# Reshaping a nanobody against an OmpR/PhoB-type domain

The starting design is a 123-residue nanobody whose three CDR loops all rest against the target, a bacterial OmpR/PhoB-type domain-containing protein. All structures and outcomes here come from computation, not experiment.

Target: MHKNGHSSVLEVADLKMDLENYEVARGDKKIILTPTEFSLLEYLIRNRDHVVTRDSILNRVWSYESDVQTRVVDVYIGYLRKKIDKPFKNKLIHNVRGFGYTIKTT

Starting design: QVQLVESGGGLVQAGGSLRLSCAASGRTSRIFAMGWFRQAPGKERESVAAIILFNGRTHYADSVKGRFTISRDNSKNTVYLQMNSLKPEDTAVYYCAATRSFSFRDPGKYEYWGQGTQVTVSS

This is the structural model for those sequences.
């Protein structure tokens, strides 16, 4: 299994992310993301099954701009959950209290 | 607000090479893609190459594939266009541009533009 995340399609369970067309679906349902939400989701999926800290997310997605605070990470994770988790039975994005977030099948 | 400054244009003989640079400054964290466009006299502005800043994926016009390479530095503040095997038909003003949109192939979706740098390829 390749962990080098440069394929044109990334997957976790029934969630698919097309890096050539910038399309996201969960099963048969198309999910509309903003470019920032897309980049955040890509980061999570490329680190699937591992915890990423709020600081690592901030640095990777927002490049530590001086006027962007760590709580923006929680806000955008919330936006993602509303779109890819809340409408579905199996939740993929998990908070690991005191550490950060992960995306996984179980 | 983002500002873009191109450099590296000039006069070169056919078959030669040039490297264009585009320095970005300002609030760059929300830029999704940066690209190079060109416009020859009497022609419409056309896409040349684009790079997605988050993941480094690149896209090229068919007319430049295999000859031109878009890249960026590790700071993500400078984007380059390496132009090899230049032809007279590559003569144009080259523009660096940046967009927050997924529509990085459409010049009408780019919010930020440089002033342009002239590339002239003589026979």
């Amino acid at each position: 299994m390749h962990k080098n995340g440069h394929s044109s399609v990334l997957e976790v369970a029934d969630l698919k992310m097309d890096l050539e067309n910038y399309e996201v679906a969960r099963g048969d349902k198309k999910i509309i993301l903003t470019p920032t939400e897309f980049s955040l989701l890509e980061y999570l999926i490329r680190n699937r099954d591992h915890v990423v800290t709020r600081d690592s997310i901030l640095n990777r997605v927002w490049s530590y701009e001086s006027d962007v605070q760590t709580r923006v990470v929680d806000v955008y994770i919330g936006y993602l959950r509303k779109k890819i988790d809340k409408p579905f039975k199996n939740k993929l994005i998990h908070n690991v209290r005191g550490f950060g977030y992960t995306i996984k099948t179980t | 607000q983002v500002q873009l400054v191109e450099s590296g244009g000039g006069l070169v003989q056919a078959g030669g090479s040039l490297r264009l640079s585009c320095a970005a400054s300002g609030r760059t964290s929300r830029i999704f893609a940066m690209g190079w466009f060109r416009q020859a006299p009497g022609k419409e502005r056309e896409s040349v190459a684009a790079i997605i800043l988050f993941n480094g994926r690149t896209h090229y016009a068919d007319s430049v594939k295999g000859r031109f390479t878009i890249s960026r530095d590790n700071s993500k503040n400078t984007v380059y266009l390496q132009m090899n095997s230049l032809k007279p038909e590559d003569t144009a003003v080259y523009y660096c541009a940046a967009t927050r949109s997924f529509s990085f192939r459409d010049p009408g979706k780019y919010e930020y533009w440089g002033q342009g740098t002239q590339v002239t390829v003589s026979s």

Numbering runs sequentially along each chain, without an antibody scheme. The binder's F32, F54 and F102 cover a patch stretching from target Y22 and P35 to V61, while CDR1 meets the loop carrying target E65 and D67. Each variant is built from, and compared with, the best design so far: the incumbent.

## F54→Y, R57→Q and F102→M

Binder F54 lies against target S39, E42, Y43, R60 and V61. R57 pairs with target E20, and F102 contacts target Y22, L33, T34, P35 and F38. Do these replacements improve binding?

Prediction: No, they make it far worse. The pose shifts. Y54 and Q57 hydrogen-bond to target E42 and Y22 respectively, but Y54 loses target Y43 and V61, and M102 loses target Y22 and L33. The new bonds probably cannot repay the lost packing.

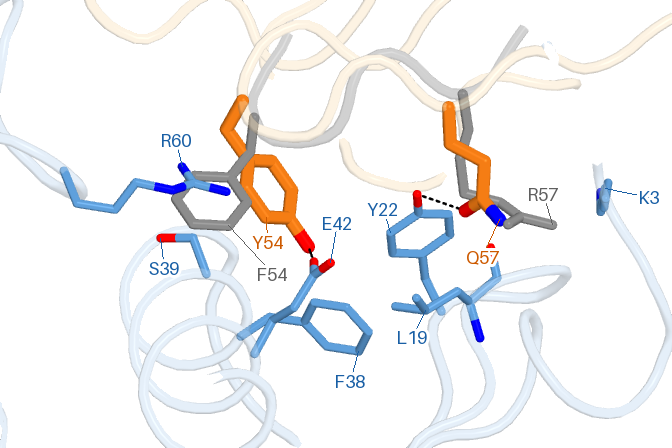
F54→Y and R57→Q near target Y22, E42 and R60, with old side chains gray, new ones orange and target residues blue. These views use one predicted model apiece and draw its polar contacts as dashes; only those that persist from model to model count as bonds in the text.

## F32→A

Binder F32 rests on target Y22 and P35. Which way does affinity move with alanine?

Prediction: Sharply downward. No reliable binding arrangement emerges, plausibly because a methyl group cannot fill the space the ring leaves.

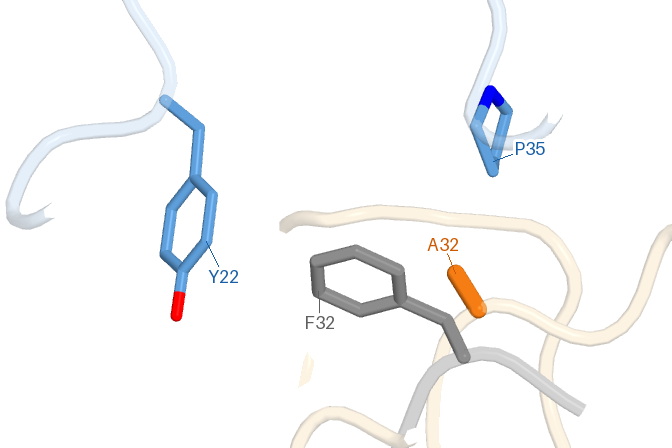
F32→A beside target Y22 and P35.

## F104→W

Binder F104 also leans on target Y22. Does binding go down with tryptophan?

Prediction: Yes, a long way. The binder cannot be placed with confidence, which suggests that the larger ring has too little room.

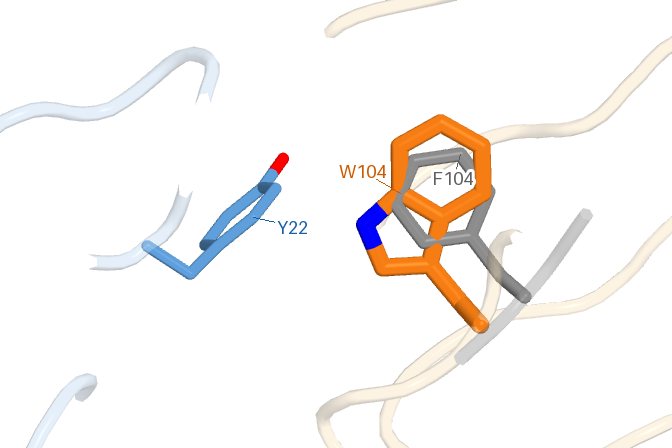
F104→W beside target Y22, overlaid on the incumbent's pose.

## S29→R

Binder S29 touches target W62 and hydrogen-bonds to target E65. How would arginine change engagement?

Prediction: It weakens engagement. R29 still touches target E65, but the hydrogen bonds go, as does the one from neighbouring T28. Complementary charge apparently cannot substitute for serine's close fit.

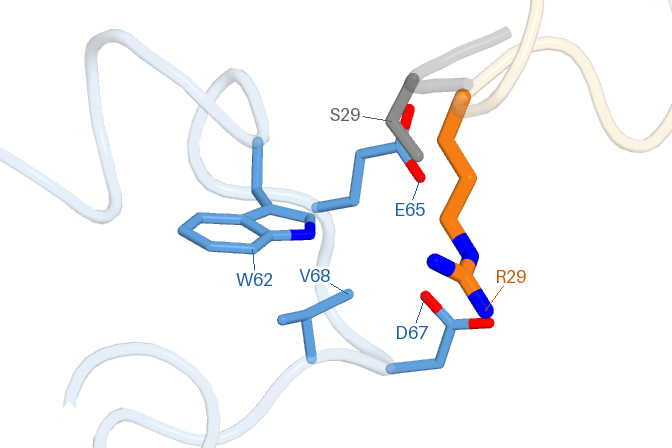
S29→R near target W62, E65 and D67.

## F32→Y

This replacement adds a hydroxyl to the binder ring lying against target Y22 and P35. Does it improve binding?

Prediction: No, binding is much worse, and the complex becomes uncertain. With alanine also disfavored, the site seems to need a ring without a polar tip.

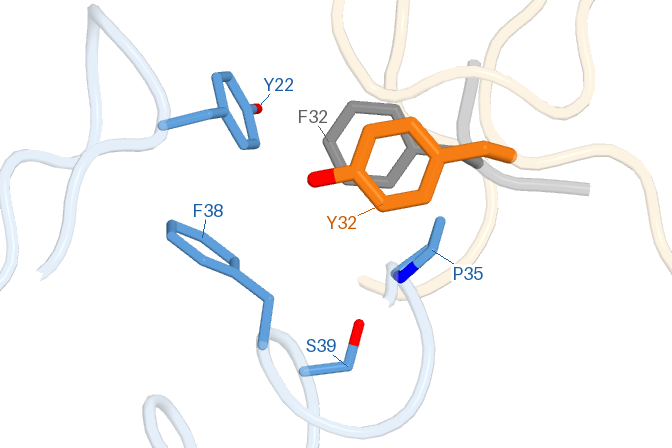
F32→Y among target Y22, P35, F38 and S39.

## F54→W and F102→R

Binder F54 reaches target Y43 and V61, while F102 sits against target P35 and F38. Where does affinity go with tryptophan and arginine?

Prediction: Steeply downward, with no dependable pose. Crowding at 54 or a charge in the largely nonpolar site at 102 could be responsible.

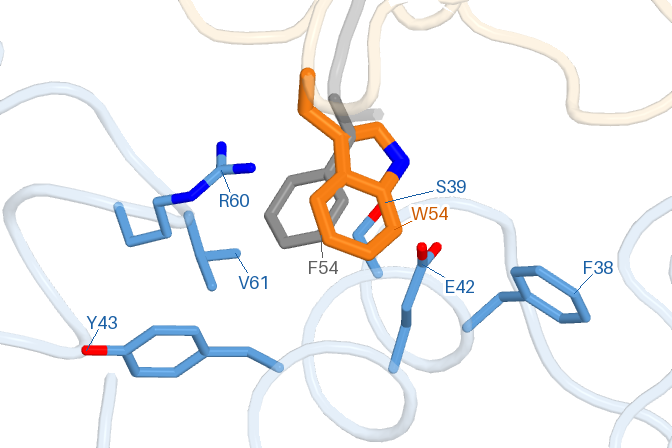
F54→W near target E42, Y43 and V61, overlaid on the incumbent's pose.

## T28→I and N55→Q

Binder T28 makes a backbone hydrogen bond to target E65, and N55 both lies against and hydrogen-bonds to target E42. Does binding fall after these replacements?

Prediction: Yes, it falls. Q55 keeps the hydrogen bond but not the packing, I28 only grazes the target, and binder R57 loses target L19 and E20. These small losses may add up.

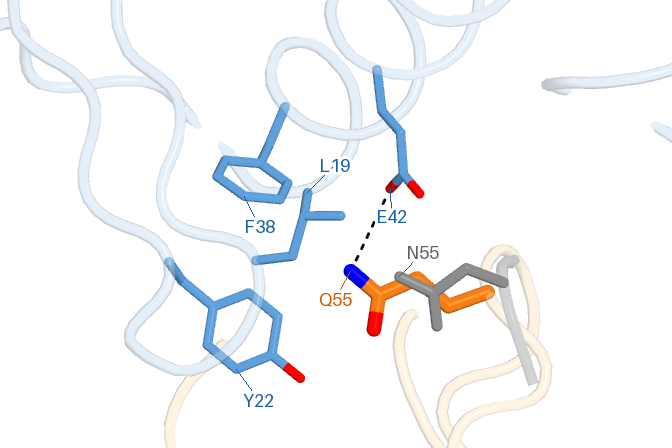
N55→Q near target Y22, F38 and E42.

## R27→F, F54→Y and F102→D

Binder R27 forms a salt bridge with target D67, while F54 and F102 lie along the target helix spanning P35 to Y43. How would these replacements alter engagement?

Prediction: They weaken it greatly, leaving no trustworthy pose. Burying aspartate near target F38 is a plausible cost, though no replacement is isolated.

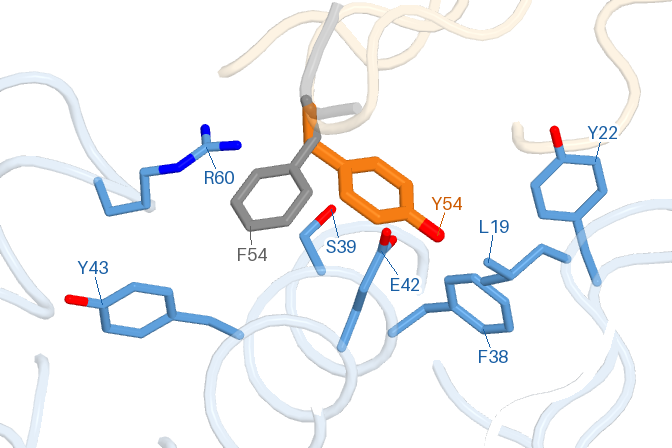
F54→Y near target S39, E42 and Y43, overlaid on the incumbent's pose.

## F102→W

Binder F102 nestles among target Y22, L33, T34, P35 and F38. Does a larger aromatic improve binding?

Prediction: No, it makes binding far worse. No convincing complex forms, so shape probably matters here as well as hydrophobicity.

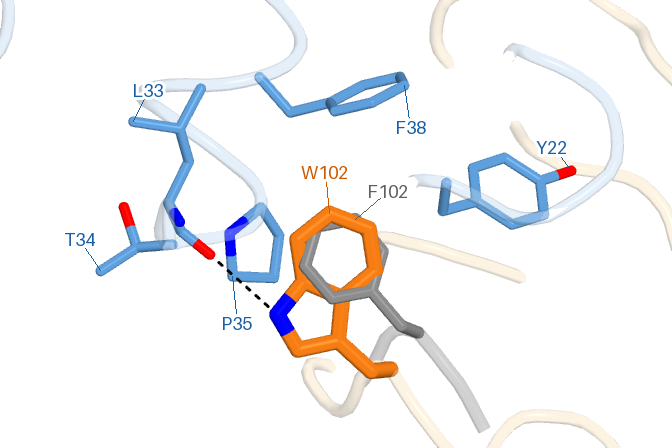
F102→W among target Y22, L33, T34, P35 and F38.

## F54→Q, R57→S and F102→Y

Binder F54 touches target Y43, R57 pairs with target E20, and F102 meets target F38. Which way does affinity move with these polar, uncharged replacements?

Prediction: Far downward, and the binder's placement is unresolved. Removing a ring and a salt bridge while adding a hydroxyl at 102 likely disrupts too much.

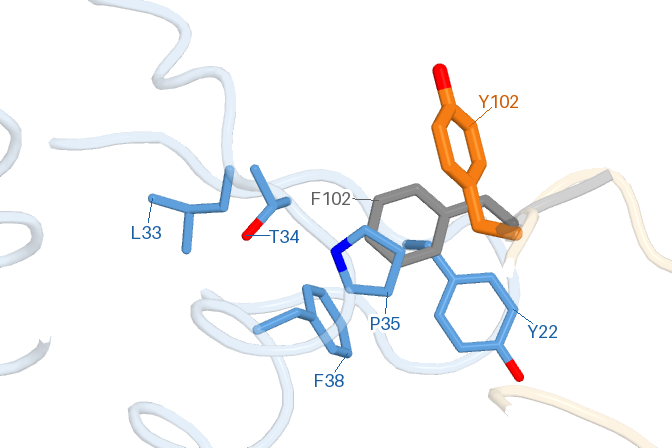
F102→Y near target Y22, P35 and F38, overlaid on the incumbent's pose.

## T28→Y

Binder T28 holds target E65 through a backbone hydrogen bond. Does binding drop with tyrosine?

Prediction: No, it stays about level. Binder Y28, L53 and R72 gain contacts with target Y64, while S29 loses target W62. Gains and losses seem to cancel, and the starting design remains the incumbent.

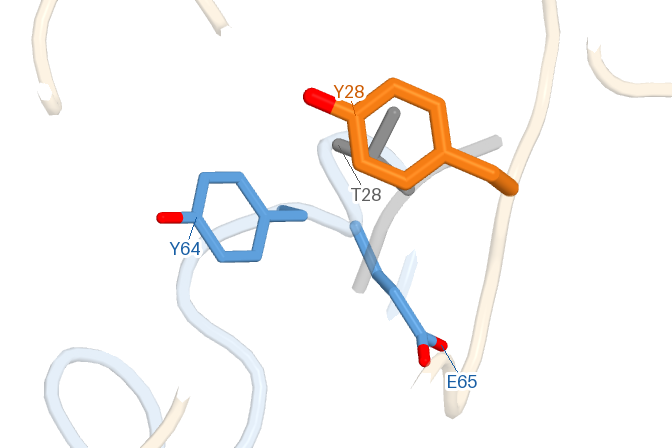
T28→Y beside target Y64 and E65.

## F104→V

The ring of binder F104 lies against target Y22. How would valine change engagement?

Prediction: It strengthens engagement, and this variant becomes the incumbent. V104 only brushes target Y22, and binder R57 loses its salt bridge to target E20, so the contacts do not explain the gain. Taken with the tryptophan variant, it hints that less bulk suits this position.

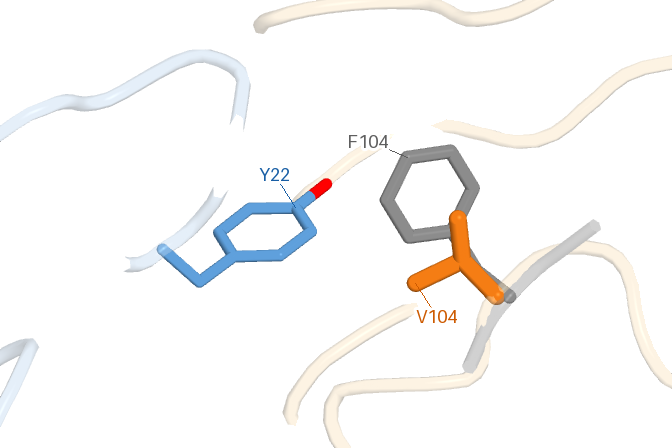
F104→V beside target Y22.

## R27→F and R57→K

Binder R27 pairs with target D67, and R57 now rests against target S8 and L19. Do these replacements improve binding?

Prediction: Yes, and both are carried forward. In a shifted pose, F27 lies against target E65 and shares a backbone hydrogen bond with target S66, while K57 forms a salt bridge with target E20. Binder R30 gains hydrogen bonds to target S39 and the V61 backbone. This added anchoring may explain the gain, which cannot be assigned to either replacement alone.

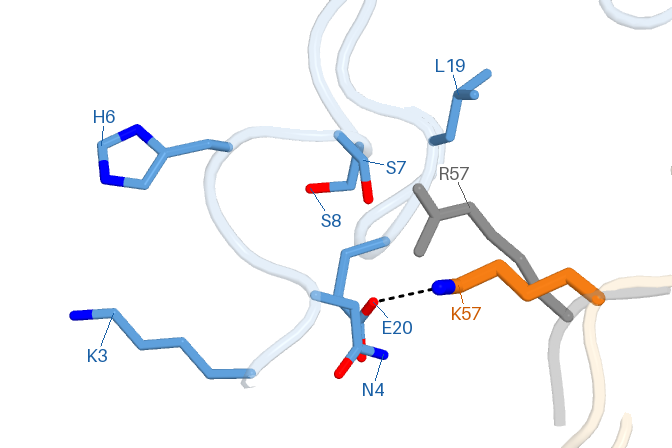
R57→K near target S8, L19 and E20.

## F27→R, R30→K and R100→N

Binder F27 contacts target E65 and S66. R30 reaches target T36, S39, V61, W62 and E65, while R100 skims target P35. Does binding go down after these replacements?

Prediction: Yes, it does. R27 regains target D67 and N100 settles against target P35, but K30 finds no lasting contact. Lysine probably cannot reproduce the hydrogen bonds of arginine's broad guanidinium group, although losing F27 may also matter.

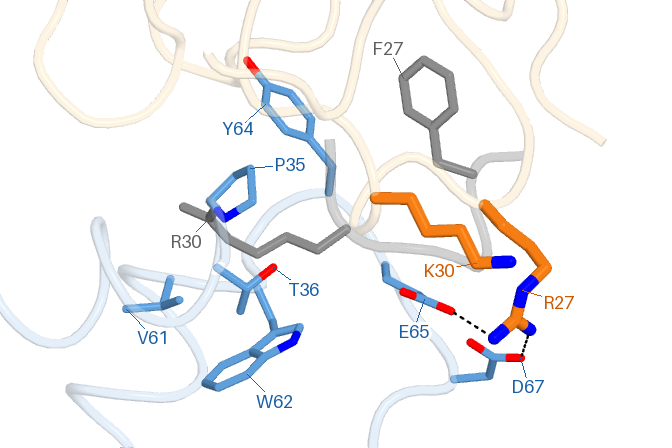
R30→K and F27→R near target T36, V61, E65 and D67.

## M34→T, K57→R and R100→N

Binder M34 and R100 make only glancing contact with target Y64 and P35 respectively, and K57 pairs with target E20. How would these replacements affect engagement?

Prediction: They strengthen it, and all three enter the incumbent. R57 trades the salt bridge for contact with target L19, while T34 and N100 stay peripheral. Binder A24, I31 and N77 gain contacts with target Y64, suggesting an indirect benefit from the combination.

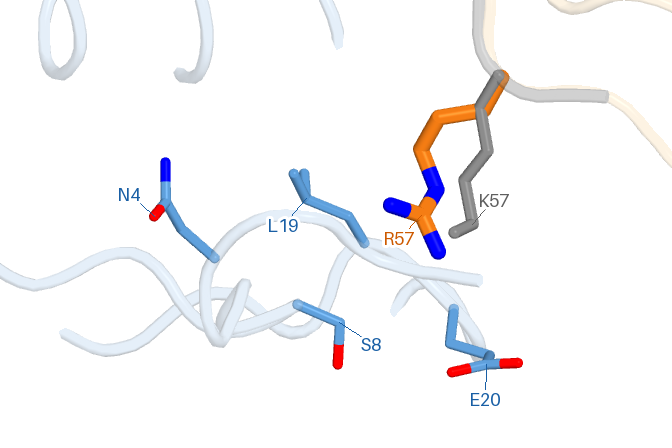
K57→R near target S8, L19 and E20.

## F32→H and F54→M

Binder F32 covers target Y22 and P35, and F54 fits between target Y43, R60 and their neighbours. Do histidine and methionine improve binding?

Prediction: No, they make it much worse, and no reliable pose remains. A more polar ring and a flexible chain probably fill these sites poorly.

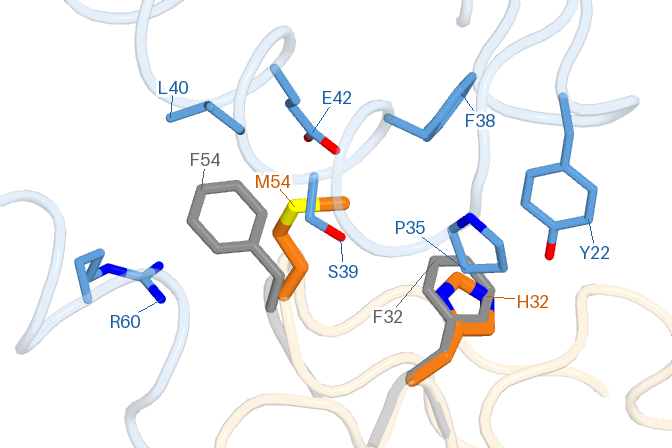
F54→M and F32→H near target Y22, P35, E42 and R60, overlaid on the incumbent's pose.

## F27→R, N100→R and S101→G

Binder F27 now lies against target Y64 and E65, while N100 and S101 lightly touch target P35. Which direction does affinity take with these replacements?

Prediction: Downward. R27 recovers target D67 and binder S29 regains its loop contacts, with R100 and G101 still marginal. However, A24 loses target Y64, and R30 loses target T36 and S39. Both variants restoring R27 lose contacts at 30, so F27 may help seat CDR1.

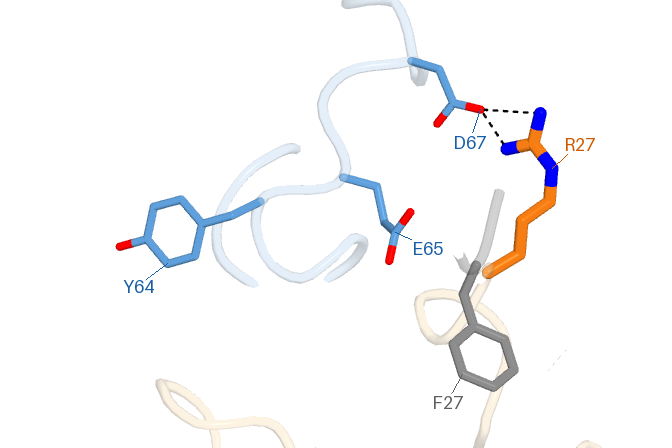
F27→R near target Y64, E65 and D67.

## I52→F

Binder I52 now scarcely reaches target Y22. Does binding decline with phenylalanine?

Prediction: Yes, severely, and the complex cannot be modelled with confidence. A light contact apparently does not mean there is room for a ring.

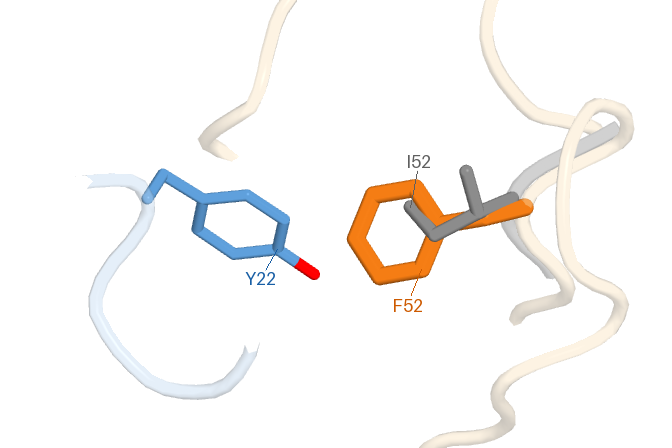
I52→F beside target Y22.

## What this target wants from a binder

The best design carries R27→F, M34→T, R100→N and F104→V, with position 57 back at arginine. It is predicted to bind far better than the start.

Final design: QVQLVESGGGLVQAGGSLRLSCAASGFTSRIFATGWFRQAPGKERESVAAIILFNGRTHYADSVKGRFTISRDNSKNTVYLQMNSLKPEDTAVYYCAATNSFSVRDPGKYEYWGQGTQVTVSS

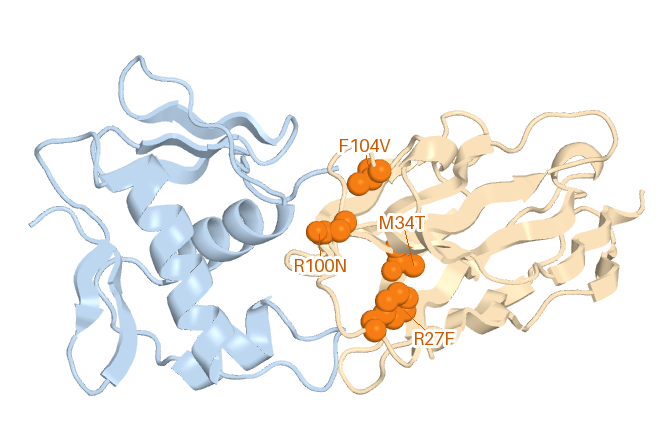
The final complex, with the target pale blue, the binder pale orange and side chains that differ from the start as orange spheres.

The predictions favor three binder phenylalanines: F32 against target Y22 and P35, F102 against those residues and target F38, and F54 against target Y43, R60 and V61. Every variant altering one fares far worse, although F54 is never changed alone. Nearby, binder N55 supplies a hydrogen bond to target E42.

They also favor a CDR1 seated against the target loop around Y64 and E65, with phenylalanine at 27 and arginine at 30 reaching target S39 and V61. The smaller valine is preferred at binder 104, while T34 and N100 are supported only together with R57.

The predictions argue against extra bulk at binder 52, 102 and 104 around target Y22, against shrinking the central rings or making them polar, and against giving up the CDR1 fit for a charge pair with the target's acidic loop.